# Interface mutations in a minibinder against a DUF1579 protein

The target is a bacterial DUF1579 domain-containing protein.

Target sequence: MSGRSWLAAAALLCLHGWALAAPPRDGSHDFDFDLGTWHTHTTRLVQPLSGAAEWREMDGLTIVRPLFGGRGNVAEYRAAGSAGAVELVALRLYHPQSGQWSIHFATPGVGVLGTPYGTGGARAGRVEFYDQEEFAGRQILVRFAIWSTGQDTAQSEQAFSADGGQTWETNWINRYTRSADGPPVKLPPP

Starting binder sequence: KRYILVIQDLNTDEGLTFEASEEEVEKFLEDLKKRGFIKIKQLDSAIHIFKSPSGRVLKVIIIPE

Computed backbone of the complex, before any changes:
Amino acid sequence: MSGRSWLAAAALLCLHGWALAAPPRDGSHDFDFDLGTWHTHTTRLVQPLSGAAEWREMDGLTIVRPLFGGRGNVAEYRAAGSAGAVELVALRLYHPQSGQWSIHFATPGVGVLGTPYGTGGARAGRVEFYDQEEFAGRQILVRFAIWSTGQDTAQSEQAFSADGGQTWETNWINRYTRSADGPPVKLPPP
Amino acid sequence: KRYILVIQDLNTDEGLTFEASEEEVEKFLEDLKKRGFIKIKQLDSAIHIFKSPSGRVLKVIIIPE
């Protein structure tokens, strides 16, 4: 049964430098669905964790290119609406010892990768990342999830929890529809 | 009862996230104790920081599903 496999993998990873005795599934293709160019519709909550229900909308493009033969990728997101424009990059890197991925965000003008780093992998049909941040002087949990919703559609969501994960407030939703207008994207071989 | 268990090594930035039963979480925490890890900080009900005798530092997040 699966419980022993994850315990062995977790113990080996936590001890750093040990060879994995029974590595988990090969997760290196978990992001293959995301490669390419996407028309992107974004909705975001104006005041997270405030009780307010005001949302803003933006439209734009997300371009996801493979790195390292598919053992990484970079997503470049650009969207705009009536309240202005947003640009960001998400760097995703495959970690072969765990069979999972990391995600790192950056925005223009800051000049460093965002912190904290997200960690996670495929679960329940989604690629999910969890982390902890300080937001408005409070400790919160962050969940980022992205998944295919059809052959040419996908969705991502960010949510915060201020109560240790008992409840979650989604504050950023991207709805993607694949575009034929982007540059060609070479998928890594199987 | 099910949990999402997030484990990050703060020395290397390596991490794992997986679904676990209550029993699997308990076994993981017991294994940390057997290896000499001591909780040095807790940021809230879900976020625990452990340190080993060799100086490895783990952030362990236990999230109810």

All structures are computed, and each binding outcome is a prediction from the modeled interface, not a measurement.

## The binder's strands

Design 1 introduces Asp9→Ala + Glu19→Arg + Arg56→His into the starting binder, and predicted affinity is essentially unchanged. On strand 2, binder Arg19 forms a salt bridge with target Glu128 but lies against the like-charged target Arg123, so attraction and repulsion may cancel. Binder positions 9 and 56 make at most marginal contact before or after. The binder shifts, and its Lys59 and Ile63 lose contact with target Asp131 and Gly165, respectively. The starting sequence remains the working design.

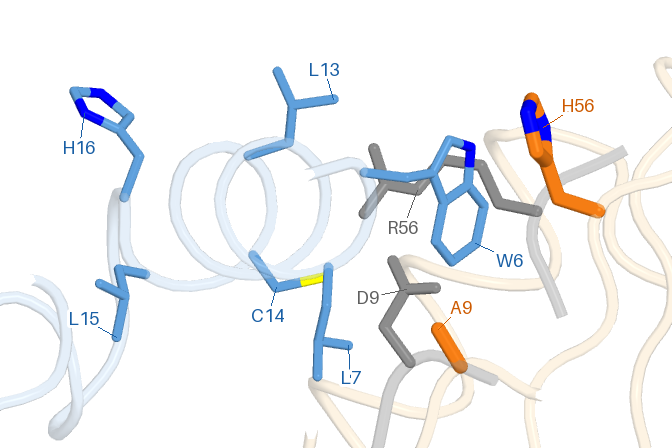
Arg56→His and Asp9→Ala with target Trp6, Leu13, Cys14 and His16, showing old side chains in gray, new ones in orange and target residues in blue. These views use one predicted model apiece and draw its polar contacts as dashes; the discussion ignores those that don't recur across predictions.

Design 2, Ile61→Lys + Ile63→Asn, is predicted to impair binding severely. In the working design, both strand 5 isoleucines rest on target Leu141, and binder Ile63 also meets target Tyr130 and Gly165. The variant cannot be placed reliably, so its contacts are unknown. Polar side chains probably suit this hydrophobic patch poorly, although neither mutation is tested alone.

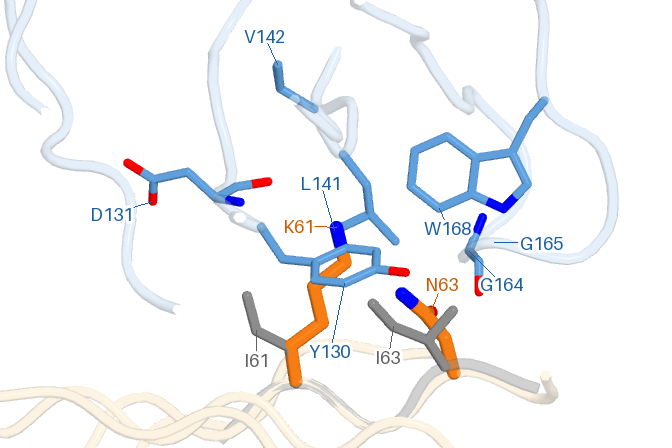
Ile61→Lys + Ile63→Asn superimposed on the working design's pose, with target Tyr130, Leu141 and Gly165.

With Glu14→Tyr on strand 2, design 3 leaves predicted binding about the same. Binder Glu14 hydrogen-bonds to target His16 and His95, whereas tyrosine keeps only the bond and packing with His95. This suggests that the position needs no negative charge. The mutation is not retained.

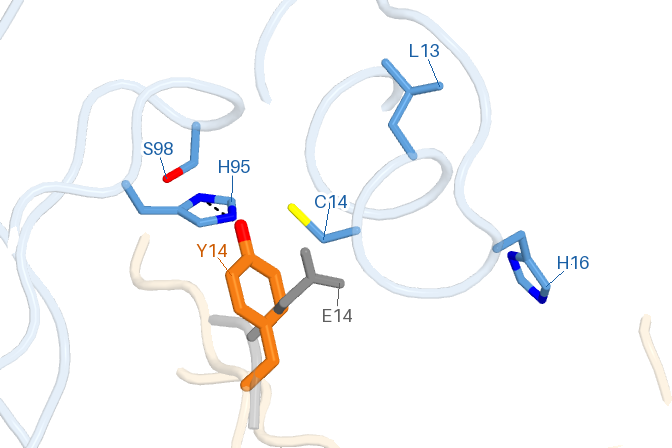
Glu14→Tyr with target His16, His95 and Ser98.

Design 4 carries Leu43→Met on strand 3 and has no appreciable effect on predicted affinity. Leucine only grazes target Gln132 and Gln139, while the longer methionine settles against Gln139. Nonpolar contact with a polar side chain may offer little, and the working design keeps leucine.

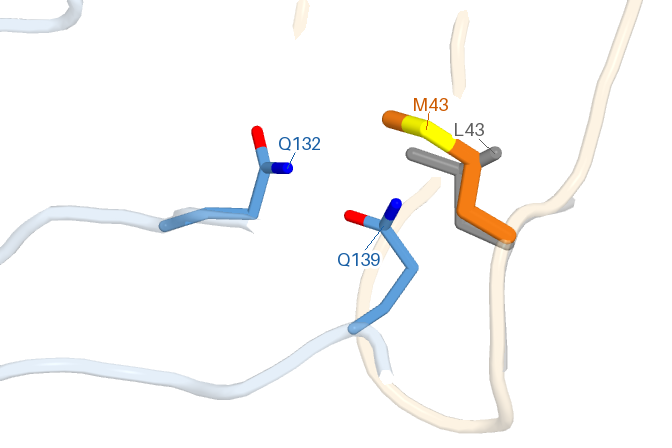
Leu43→Met with target Gln132 and Gln139.

In design 5, Leu5→Gln, predicted affinity decreases. Neither residue at this strand 1 position touches the target consistently. Binder Ile63 loses target Gly165, but it does so without penalty in design 1, so the contacts do not explain the result. Leucine may instead support the binder's own fold.

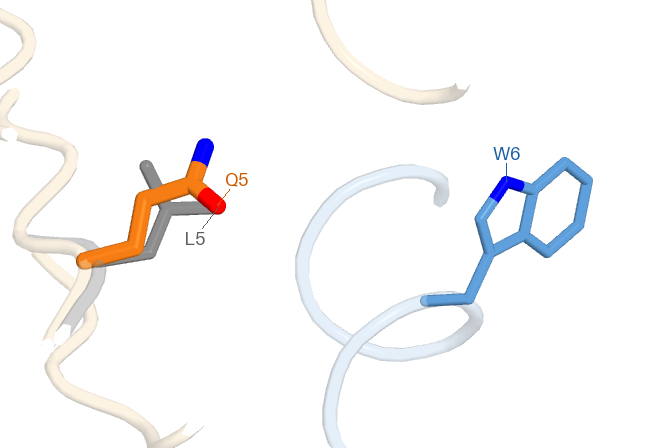
Leu5→Gln with target Trp6.

## The loops, helix and strand 5

Design 6 combines two loop mutations, Thr12→Asn + Ala46→Ile, and is predicted to impair binding. Binder Asn12 gives up the threonine's contact with target His16, while Ile46 meets target Gly164 as alanine does. The binder moves, gaining contacts with target Trp18, Tyr117 and Gln139, but its Ile47 leaves target Leu141 and its Lys59 salt bridge breaks. These losses may outweigh the gains.

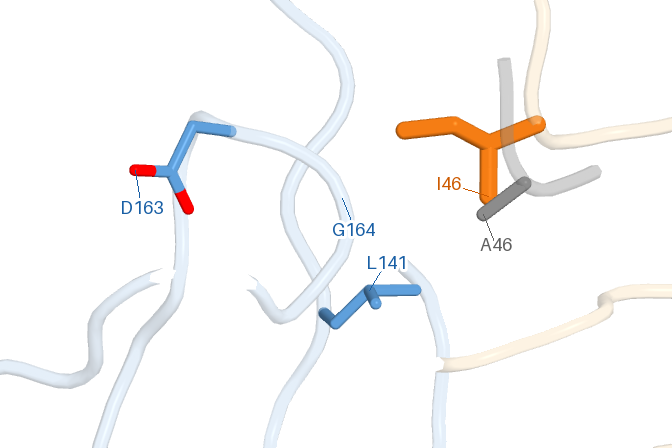
Ala46→Ile with target Leu141, Asp163 and Gly164.

For design 7, Glu24→Trp + Ile63→Trp, predicted affinity decreases. Binder position 24, in the helix, exchanges target Trp6 for Ala19. Binder Trp63 keeps the isoleucine's partners and adds target Trp168, but the pose changes and binder Pro64 separates from target Gly165 and Gln166. Either large ring could be displacing the binder. The starting sequence is still the working design.

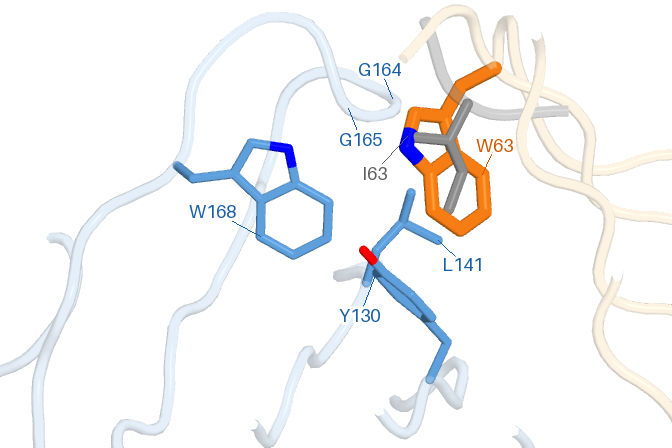
Ile63→Trp with target Tyr130, Leu141, Gly165 and Trp168.

## Strand 2 and the surrounding sheet

Design 8, Asp13→Tyr, is predicted to improve binding. Aspartate has no persistent target partner, whereas tyrosine lies against Thr115 and Pro116 in a target loop. Aromatic rings pack well against proline, and this added surface probably accounts for the gain, even though binder Ile63 loses target Gly165. This becomes the working design.

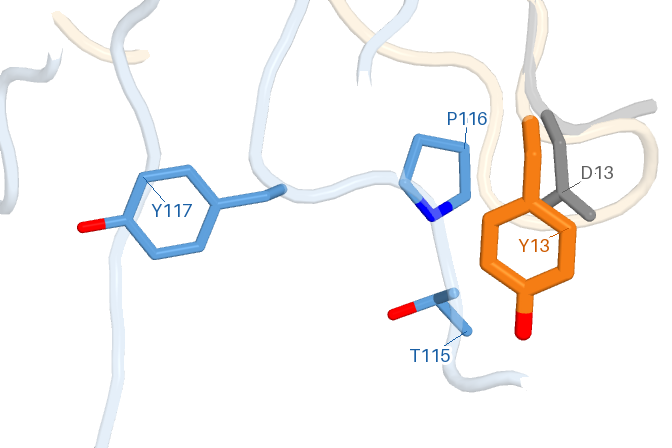
Asp13→Tyr with target Thr115, Pro116 and Tyr117.

Design 9 adds Gly15→Trp, and predicted affinity decreases. Glycine only skims target His95, Ser98 and Thr119, while tryptophan spreads across target His95, Gln100, Trp101, Ser102, Tyr117 and Thr119. However, binder Tyr13 loses target Pro116, and binder Glu14 loses both its hydrogen bond and its packing with target His95. The new side chain appears to make room at its neighbors' expense.

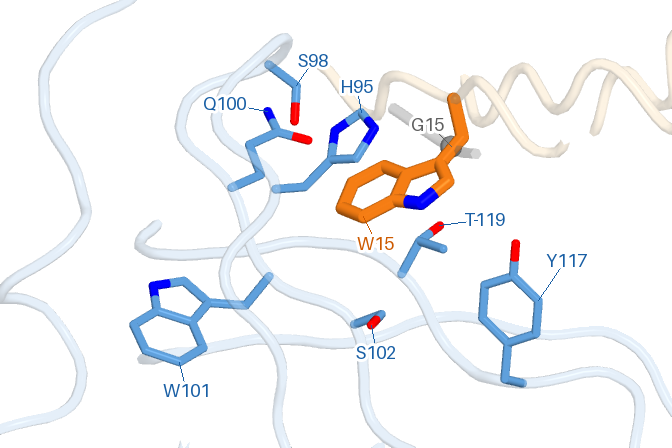
Gly15→Trp with target His95, Gln100, Trp101, Tyr117 and Thr119.

In design 10, Ile4→Tyr + Gly15→Leu + Ile61→Met is predicted to impair binding. Binder Tyr4 keeps target Tyr130 but loses Arg123, and binder Met61 trades target Leu141 for Tyr130 while staying on Asp131. Binder Leu15 reaches target Pro116 and Gly118. The pose shifts and binder Glu14 again parts from target His95, which is consistent with crowding at position 15, although the three effects cannot be separated.

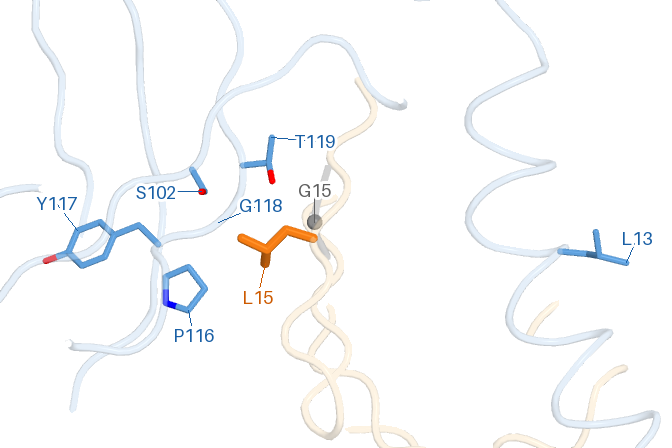
Gly15→Leu with target Pro116, Gly118 and Thr119.

Design 11 pairs Thr17→Lys + Asp44→Ser, and predicted affinity decreases. Binder Lys17 preserves the backbone hydrogen bond to target Gln100 but lacks the threonine's bond to the backbone of target Thr119. It extends over target Gly120 and Tyr130, bringing its positive charge near target Arg123. Both the lost bond and repulsion may contribute. On strand 3, binder Ser44 also drops the aspartate's faint contacts with target Gln139 and Gly164.

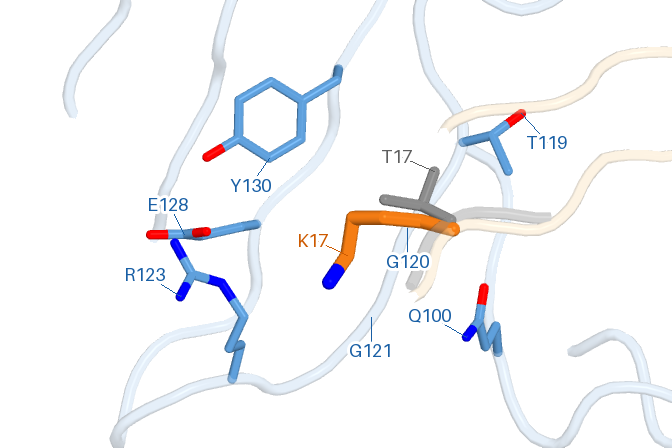
Thr17→Lys with target Gln100, Thr119, Arg123 and Tyr130.

With Gly15→Thr + Glu65→Ile, design 12 shows a large decrease in predicted affinity. Binder Thr15 meets target Thr119, while binder Tyr13 slips off target Pro116 and binder Val6 off target Tyr130. At the binder's C terminus, isoleucine cannot maintain the glutamate's salt bridge with target Arg123. Crowding on strand 2 and the missing charge pair plausibly compound each other.

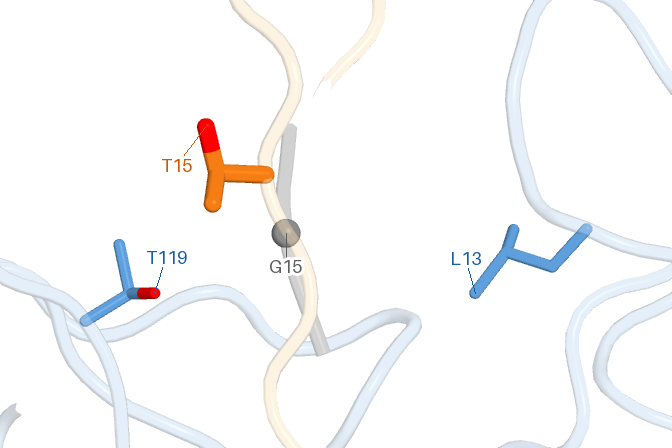
Gly15→Thr with target Leu13 and Thr119.

## Strand 2 and the turn between strands 3 and 4

Design 13, Tyr13→Asp + Ser45→Lys, is predicted to impair binding. The restored binder Asp13 touches target Pro116 but not Thr115. In the loop, binder Lys45 only brushes target Asp163, as serine does, and forms no salt bridge. Given design 8, removal of the ring is a likely cause, though lysine may also contribute. Design 8 remains the working design.

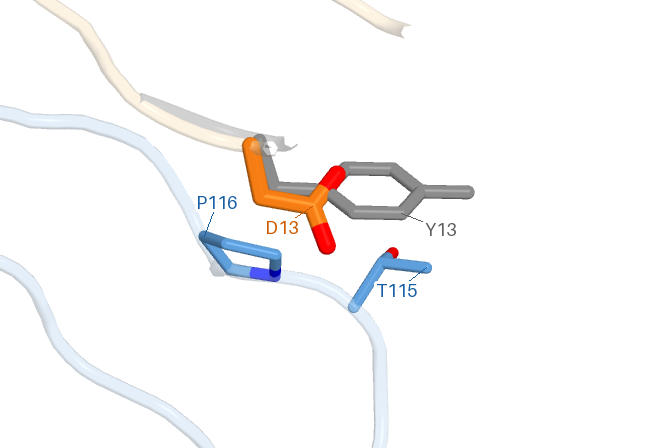
Tyr13→Asp with target Thr115 and Pro116.

In design 14, Phe18→Leu + Ser45→Glu, predicted affinity increases. On strand 2, binder Leu18 gives up the phenylalanine's packing with target Trp6 and makes only glancing contact with target Leu20. Binder Glu45 rests against target Gly164, which serine scarcely reaches. The closer loop contact may help, but neither mutation can be credited alone. Both enter the working design.

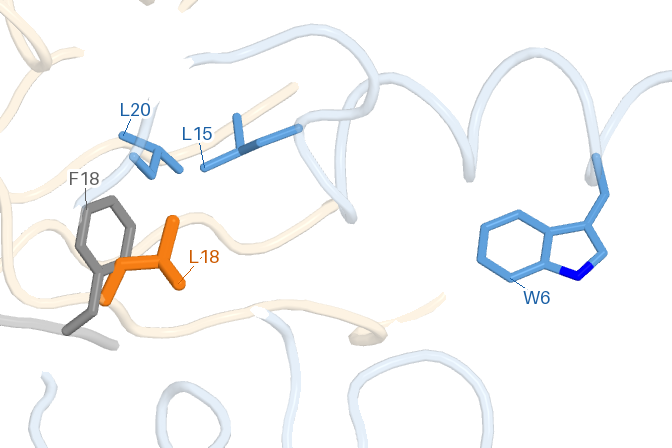
Phe18→Leu with target Trp6, Leu15 and Leu20.

Design 15 carries Glu14→Gln + Asp44→Asn + Ile47→Thr and is predicted to improve binding. Binder Gln14 retains the hydrogen bond to target His95, though not the packing. Binder Asn44 lies against target Gln139 and hydrogen-bonds to its backbone, perhaps because an amide can donate a bond that aspartate cannot. The smaller binder Thr47 keeps target Gln132 and releases Leu141, which binder Ala46 now contacts. Binder Thr17 also gains a backbone hydrogen bond to target Thr119, while binder Val6 loses target Tyr130. Individual contributions are unresolved, and all three mutations are kept.

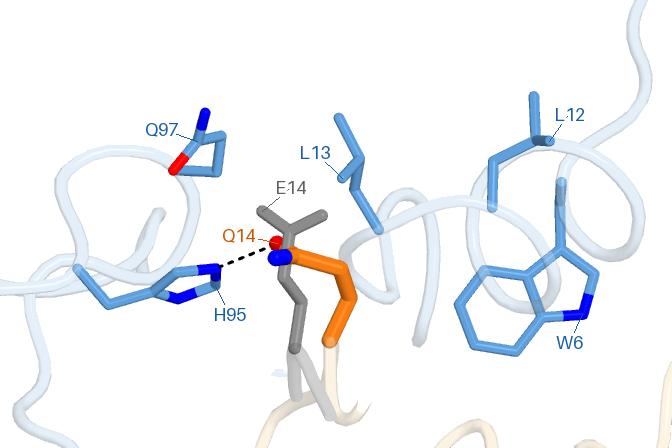
Glu14→Gln with target His95 and Gln97.

## The whole interface

Design 15 is the best overall, with predicted affinity far above that of the starting binder. It carries Asp13→Tyr + Glu14→Gln + Phe18→Leu + Asp44→Asn + Ser45→Glu + Ile47→Thr.

Final binder sequence: KRYILVIQDLNTYQGLTLEASEEEVEKFLEDLKKRGFIKIKQLNEATHIFKSPSGRVLKVIIIPE

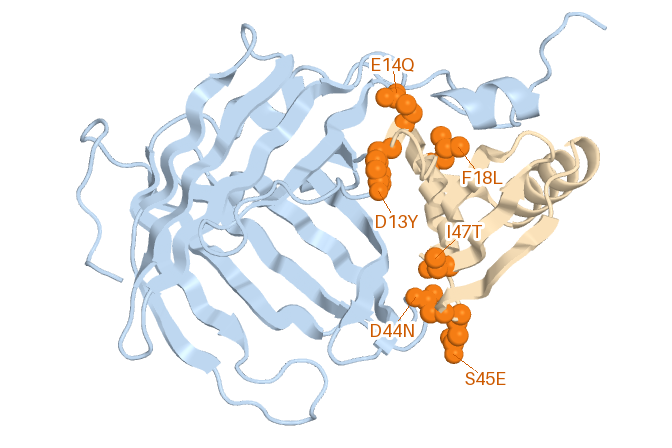
The final complex, with the target in pale blue, the binder in pale orange and side chains that differ from the start as orange spheres.

Along binder strand 2, the predictions favor an aromatic residue at 13 against target Thr115 and Pro116, the only gain traced to a single mutation. They also favor a hydrogen-bonding side chain at 14 for target His95, glycine at 15, and threonine at 17 for target Gln100 and Thr119. Binder Leu18 with Glu45, and Gln14 with Asn44 and Thr47, are favored as groups, with the turn fitting against target Gln132, Gln139 and the loop around Gly164.

Elsewhere, the favored binders keep isoleucine at 4, 61 and 63, around target Tyr130, Asp131 and Leu141, and leucine at 5. Binder Lys59 and Glu65 supply complementary charges for target Asp131 and Arg123, respectively.

The predictions argue against added bulk at binder position 15 and a polar residue at 5. On the less direct evidence of combined mutations, they also disfavor polar residues at 61 and 63, tryptophans at 24 and 63, a positive charge at 17, and removal of the acid at 65.